The binder, a nanobody, covers a surface of an IclR family transcriptional regulator from Actinomycetes that includes one face of a helix near the C-terminus and the neighbouring strands and loops. Every structure and outcome here is a computed prediction, untested by experiment.

Target sequence: MHFARRDDAYVLYLASREARDTVRVVSRVGRRLPAHLTALGQALLAELTTAEVDAILPAELTALTPHTVTDRTALHAELARTRDRGWALEREQGTPGVSCLSAPVHYRIPATDAISCSMPVASASEQEVARVAKAVVSHTTALASTLRRHGIR

Starting nanobody: QVQLQESGGGLVQAGGSLRLSCAASGSILSNNMMGWYRQAPGKEREFVATILVSGTTAYADSVKGRFTISRDNAKNTVYLQMNSLKPEDTAVYYCAVVDLDPFTNEPLGLYWGQGTQVTVSS

The predicted pose of the binder on its target:
Amino acid sequence: MHFARRDDAYVLYLASREARDTVRVVSRVGRRLPAHLTALGQALLAELTTAEVDAILPAELTALTPHTVTDRTALHAELARTRDRGWALEREQGTPGVSCLSAPVHYRIPATDAISCSMPVASASEQEVARVAKAVVSHTTALASTLRRHGIR
Amino acid sequence: QVQLQESGGGLVQAGGSLRLSCAASGSILSNNMMGWYRQAPGKEREFVATILVSGTTAYADSVKGRFTISRDNAKNTVYLQMNSLKPEDTAVYYCAVVDLDPFTNEPLGLYWGQGTQVTVSS
């Protein structure tokens, strides 16, 4: 599980923790990755309008795998789905064989921070995705509530 | 690396008391928030109580007046005194630490314990 912050077109990985009820986490702490190809970045870009996203992202989107979404129209469709359900899902866009799911931590509006979980893409059935989404959203909701109660913005 | 060691869980009868503790080791920032969250079977994880290094506290409404959070900053240890326990308090209790930027107070890190079971029988 990763905690990260968006800085323009990138996400900065701040912390990680292995959770017992999730798959093994590949640590990325201290890395900066393109927002468009990470579940963390997609969750946070979805907090923005389409115009704001286009102003932030470069004209050419970097591909790290054959599955990376690099078409601007396809990315916006993915962000729309993310906004609708409240969490982002990417399959193999950053790392072959790995799927990530993320939700924003709403202690700020729009959110600048998110939590993600990684899973093997082979294990990312519709049922497993739904289970992981509920867990991730539960964690982000609990954290956001605590931060707001302490006046952290 | 940060490690959280929880202790103090167990089985207790309704109306009883338990004291949870959690020691944080490793590279946590001196400005931080420590606390407790809980998850009952089939339910979502919920906030229970948190405390800043300053001693400022926050409590979930369901535990106010019954639970008291405290901390020992020298030991990086947080405590939860749980009094007047109810069957509804039955859950796995998770310790958490949030590193906070000393200048901006922004969250910089989030760490969870492995959980300790609290069971309150009627």
């Amino acid at each position: 599980m990763h905690f990260a912050r968006r800085d323009d077109a990138y996400v900065l990985y701040l912390a990680s923790r292995e959770a017992r009820d999730t798959v093994r986490v590949v640590s990325r702490v201290g890395r900066r990755l393109p927002a468009h190809l990470t579940a963390l970045g997609q969750a946070l870009l979805a907090e923005l309008t389409t115009a704001e996203v286009d102003a932030i992202l470069p004209a050419e989107l970097t591909a790290l795998t054959p599955h990376t979404v690099t078409d601007r129209t396809a990315l916006h469709a993915e962000l729309a789905r993310t906004r609708d359900r409240g969490w982002a899902l990417e399959r193999e866009q950053g790392t072959p064989g790995v799927s990530c799911l993320s939700a924003p931590v709403h202690y700020r509006i729009p959110a600048t921070d998110a939590i993600s979980c990684s899973m093997p893409v082979a294990s990312a059935s519709e049922q497993e995705v739904a289970r992981v989404a509920k867990a991730v959203v539960s964690h982000t909701t609990a954290l956001a509530s605590t931060l707001r109660r302490h006046g952290i913005r | 690396q940060v490690q959280l060691q929880e202790s103090g869980g167990g089985l207790v009868q309704a109306g009883g008391s338990l004291r949870l503790s959690c020691a944080a080791s490793g590279s946590i920032l001196s400005n931080n928030m420590m606390g407790w969250y809980r998850q009952a079977p089939g339910k979502e994880r919920e906030f229970v109580a948190t405390i800043l290094v300053s001693g400022t506290t926050a409590y979930a409404d369901s535990v106010k007046g019954r639970f008291t959070i405290s901390r020992d900053n020298a030991k990086n240890t947080v405590y939860l005194q749980m009094n007047s326990l109810k069957p509804e308090d039955t859950a796995v209790y998770y310790c958490a630490v949030v590193d906070l930027d000393p200048f901006t107070n922004e969250p910089l890190g989030l760490y969870w314990g492995q959980g300790t079971q609290v069971t309150v029988s009627s």

Numbering runs sequentially along each chain, with no antibody scheme, and all mutations are in the binder. At the start, its framework, CDR1 and CDR2 lie along the target helix from S138 to H150. CDR3 reaches across to the target's hydrophobic F3, L143, L147 and I152 and its basic R5 and R108. Each round mutates the current lead and is compared with it.

## Round 1

M33L, T56N and L110P together have a large positive predicted effect and become the current lead. In CDR1, L33 rests against target T146 and H150 as methionine did, while CDR2 position 56 still only grazes H150. In CDR3, P110 keeps target F3 and L143 but gives up I115. Proline may stiffen the loop helpfully, but the contacts neither explain the gain nor assign it to one mutation.

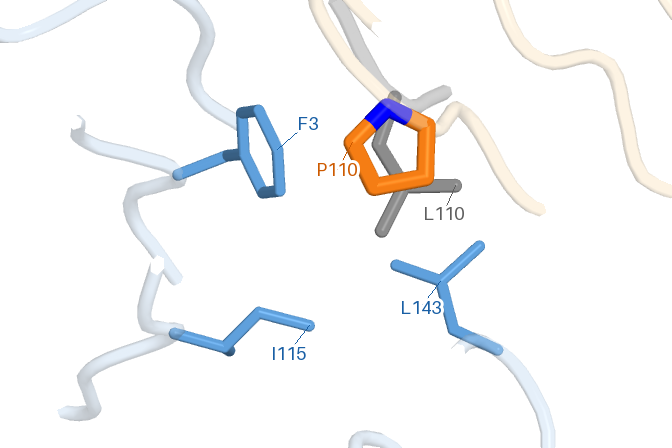
L110P near target F3, I115 and L143, with the old side chain gray, the new one orange and target residues blue. The close-ups each come from a single predicted structure, whose polar contacts are dashed; the text follows the consensus of the predictions, so the two can differ.

## Round 2

For T50Q, N56T and E106Q, the predicted effect is strongly negative. The model cannot place this variant reliably, so only the old contacts offer clues. Binder T50, in CDR2, packs against target T146 and hydrogen-bonds to H150, where glutamine may be too long. E106, in CDR3, forms salt bridges with target R5 and R108 that a neutral amide cannot make.

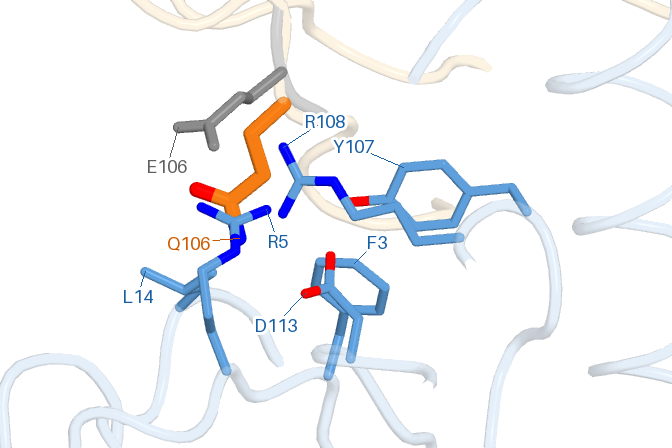
E106Q laid onto the earlier pose, near target R5, R108 and D113.

## Round 3

Y59R, L100I and P110A give a negative predicted effect. CDR2 position 59 loses its backbone hydrogen bond to target R149, and A110 keeps L143 but no longer reaches F3. I100 preserves the CDR3 contact with target I152, and binder V98 picks up L143. Either lost contact could account for the decline.

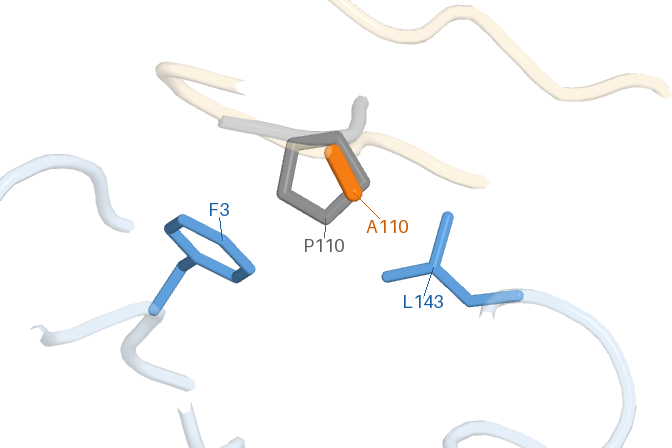
P110A beside target F3 and L143.

## Round 4

With L33F, T57Q and L108W, the prediction turns sharply negative, and no dependable pose emerges. In the lead, binder T57 skims target H150, and binder L108 skims F3, R5, L14 and A15. A light contact does not guarantee spare room: tryptophan may crowd these strands, as may phenylalanine where L33 meets the helix.

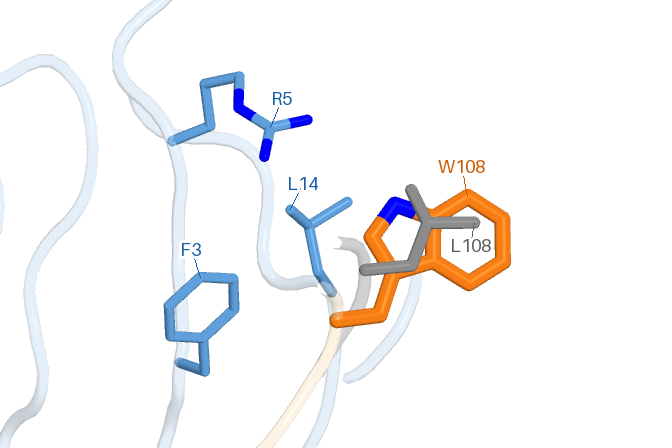
L108W overlaid on the earlier pose, with target F3, R5 and L14.

## Round 5

The predicted effect of N56F, P107Y and G109A is also very negative, with the binder's placement uncertain. Binder P107 normally nestles against target F3, Y107 and L147 while its backbone hydrogen-bonds to R5. Replacing it and nearby G109, which brushes target F3 and A15, could reshape CDR3. The added bulk at position 56, near target H150, cannot be cleared of blame either.

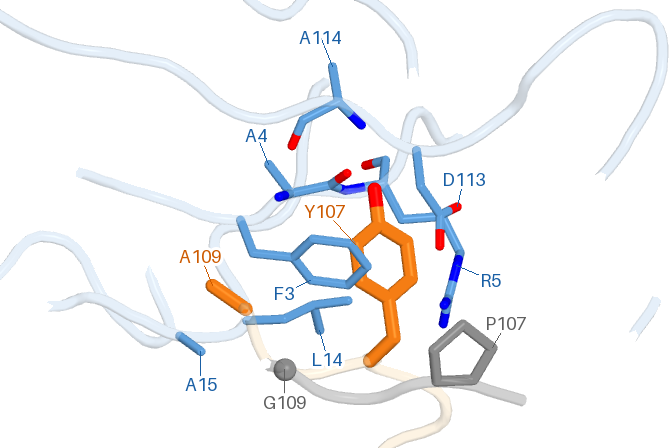
P107Y and G109A on the earlier pose, near target F3, R5, L14 and A15.

## Round 6

V98I and E106R have a positive predicted effect, and both pass into the current lead. The extra carbon of I98, in CDR3, turns a glancing contact with target L143 into real packing. R106 still lies against target R5 and R108, now with like charge, but forms a salt bridge with D113 and hydrogen bonds to Y107 and T112. These new partners plausibly offset the repulsion, though the credit may be shared with I98.

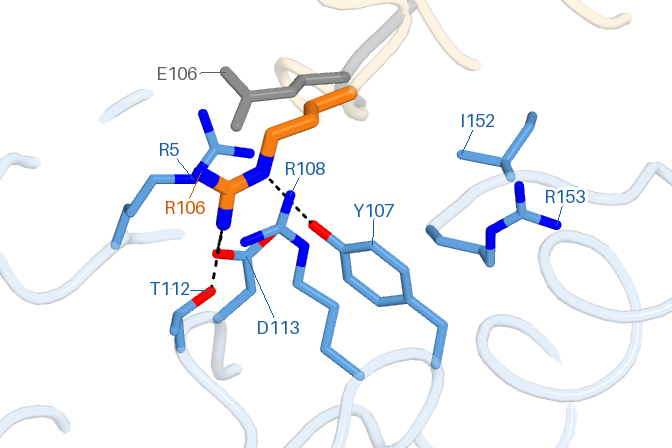
E106R among target R5, Y107, R108, T112 and D113.

## Round 7

L52Y, Y59F and R106S come out negative in the prediction. Short S106 loses arginine's salt bridge and hydrogen bonds, a likely cost. In CDR2, Y52 only brushes target H150, which binder T50 now packs against, and F59 retains the backbone bond to R149. Binder E44 also loses its links to target K134 and S138, and P110 slips off L143.

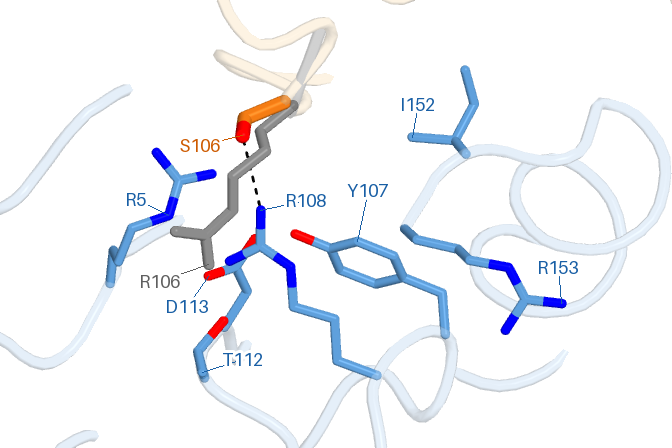
R106S near target R5, Y107, R108, T112 and D113.

## Round 8

L33Y with T50R has a large negative predicted effect, leaving no trustworthy pose. Both original residues sit against target T146 and H150, so the larger replacements may overfill that space. Arginine would also put positive charge near target R149.

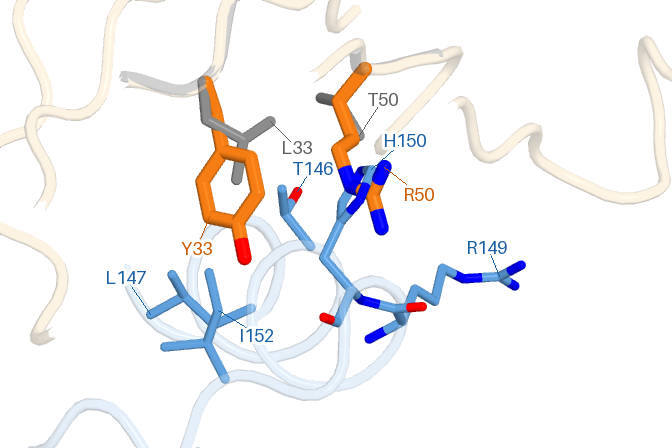
L33Y and T50R laid onto the earlier pose, beside target T146, R149 and H150.

## Round 9

The predicted effect of L52Q and V53T is neutral, so the lead stands. Q52 loosens its contact with target H150, and CDR2 position 53 has no lasting target contact either way. Binder F47 and T50 gain packing on target T146 and H150, respectively, while E44 lets go of K134 and S138. These shifts may cancel out.

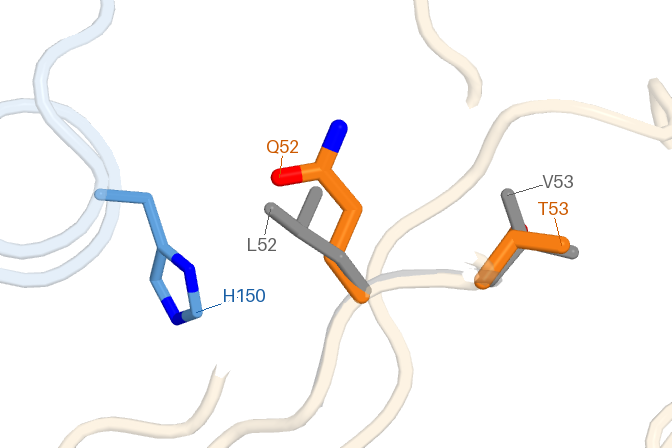
L52Q and V53T with target H150.

## Round 10

L33R, R106E and L108I push the prediction far in the negative direction, and the pose is unresolved. Glutamate at 106 gives up the pairing with target D113, but earlier leads accommodated it, so it is an unconvincing sole cause. A long, charged R33 against target T146 and H150 is suspect, as is a branched I108 beside the target's strands.

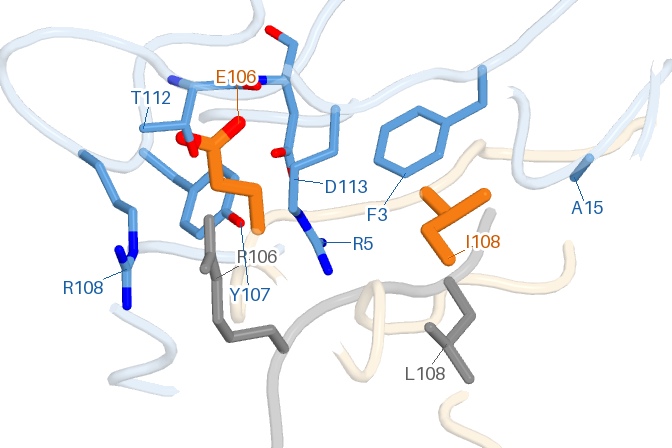
R106E and L108I on the earlier pose, near target F3, R5, R108 and D113.

## Round 11

V53T and F103L are neutral in predicted effect and are not kept. Neither position, in CDR2 and CDR3 respectively, touches the target consistently before or after. Binder E44 again loses target K134 and S138 without evident cost, suggesting that this edge of the interface matters less.

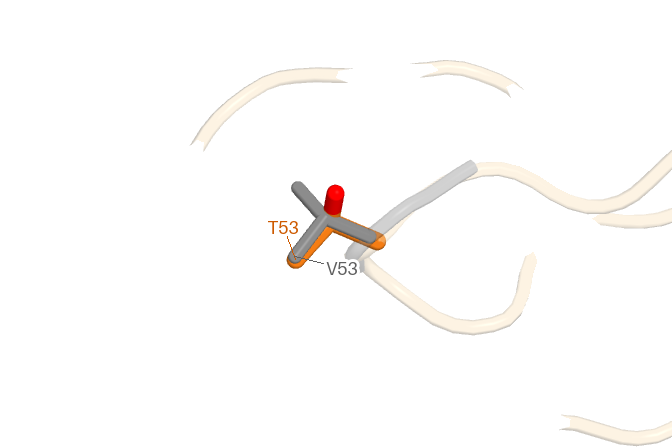
V53T, with no target residue close enough to draw.

## Round 12

For Y59R, L100R and N105S, a strongly negative effect is predicted. Yet R59 keeps the backbone bond to target R149, R100 still packs on I152, and S105 grazes I152 as asparagine did. Only the bond from binder E44 to target S138 disappears, so the contacts explain little. Extra positive charge facing an arginine-rich surface is one possible cause.

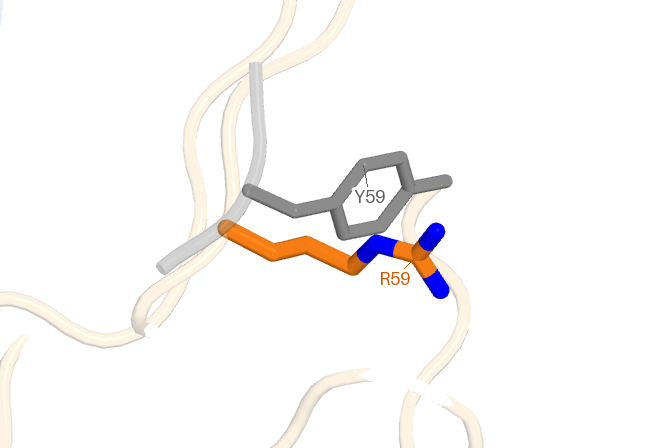
Y59R, with no target residue near enough to be shown.

## Round 13

L29S, L52Q and V53T yield a positive predicted effect and form the new lead. Positions 29 and 53 stay off the target, and Q52 eases away from H150. Binder Y37 gains a hydrogen bond to the backbone of target A142, T50 packs on H150 and I98 on T146, while E44 and R45 release S138.

Because L52Q and V53T alone were neutral on the same lead, L29S makes the difference in this combination. It presumably acts indirectly, perhaps through the shape of CDR1.

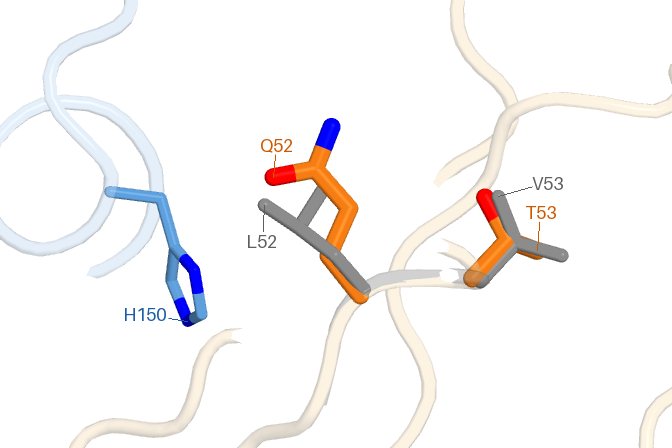
L52Q and V53T alongside target H150.

## Round 14

The prediction for L33M, Y59A and Y111W is negative. M33 adds target T146 to leucine's remaining contact with H150, and W111, in CDR3, settles against A15 and S16. Binder R45 and F47 also gain helix contacts. However, A59 loses the backbone bond to target R149, L100 leaves I152, and R106 loses its bond to Y107. The losses seem to outweigh the additions.

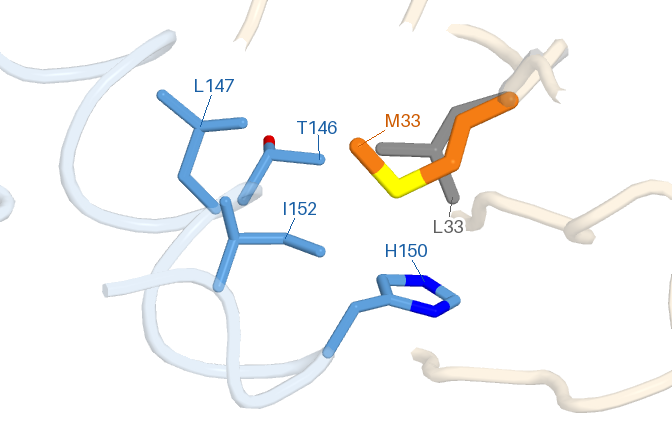
L33M near target T146, L147, H150 and I152.

## Round 15

R106Y, L108M and G109S carry a heavily negative predicted effect, and the model settles on no clear pose. Tyrosine cannot reproduce arginine's salt bridge with target D113. Positions 108 and 109 only skim the target around F3 and A15, but losing glycine could restrict the backbone shapes open to CDR3.

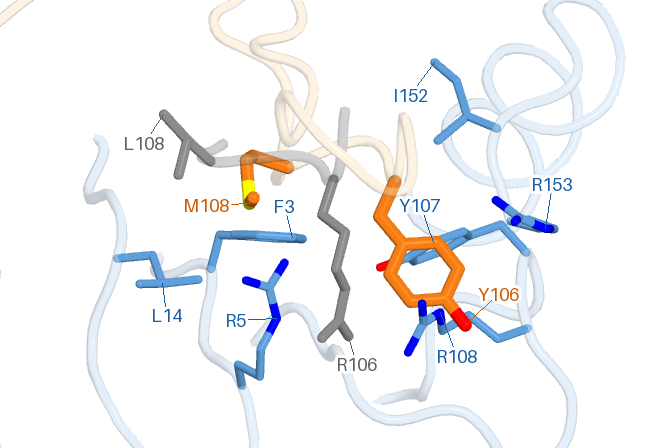
R106Y and L108M overlaid on the earlier pose, near target F3, R5, Y107 and R108.

## Round 16

With T50V and G109R, the predicted effect is large and negative, again without a reliable pose. Valine matches threonine's size but lacks the hydroxyl to bond with target H150. Arginine at 109 brings bulk and charge close to target F3 and A15. Either could be responsible.

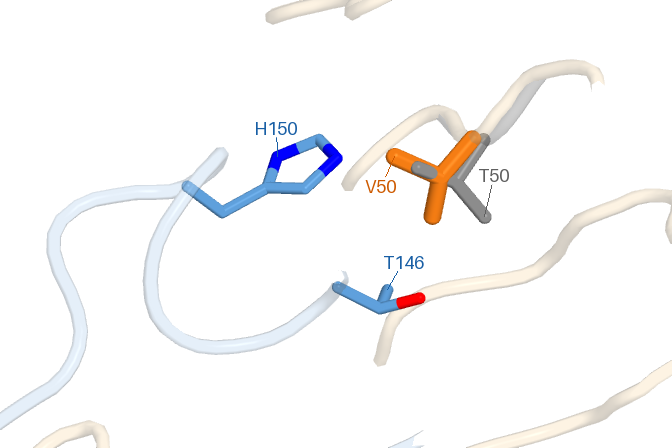
T50V on the earlier pose, beside target T146 and H150.

## What this target wants

The best design comes from round 13 and carries L29S, M33L, L52Q, V53T, T56N, V98I, E106R and L110P. It is predicted to be far better than the start, with a confidently modelled interface.

Final nanobody: QVQLQESGGGLVQAGGSLRLSCAASGSISSNNLMGWYRQAPGKEREFVATIQTSGNTAYADSVKGRFTISRDNAKNTVYLQMNSLKPEDTAVYYCAVIDLDPFTNRPLGPYWGQGTQVTVSS

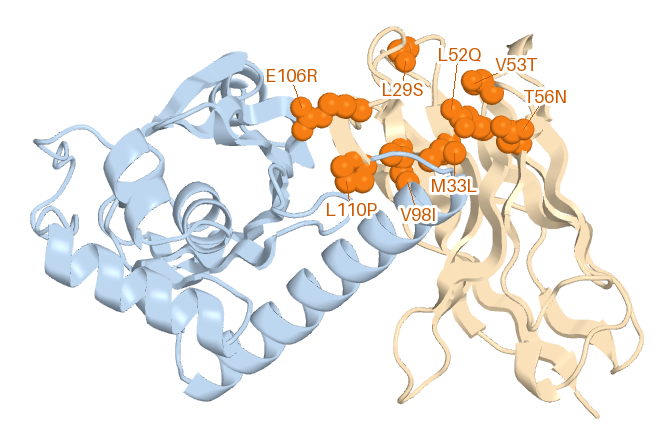
The final complex, with the target pale blue, the binder pale orange and side chains that differ from the start as orange spheres.

Along the helix, the predictions favor a modest aliphatic residue at binder position 33 and a small hydroxyl-bearing one at 50, both against target H150. They retain Y37 bonding to target A142 and T146, F47 and A58 against R149, and an aromatic residue at 59, whose backbone bonds to R149. Framework R45 and W112 cover target H139, and W112 also bonds to R17 through a backbone contact.

In CDR3, they favor compact hydrophobic residues: I98 on target L143 and T146, L100 on I152, and prolines at 107 and 110 around F3. Position 106 appears to need a charged side chain with a salt-bridge partner, and the best design uses arginine reaching target D113. Binder positions 52, 53 and 103 look more tolerant, and serine is favored at 29 despite lying off the interface.

The predictions argue against aromatics or arginine at 33, replacing T50, P107, L108 or G109, a neutral residue at 106, and arginine at 59 or 100. These warnings all come from combined mutations, so each remains an inference about the individual position.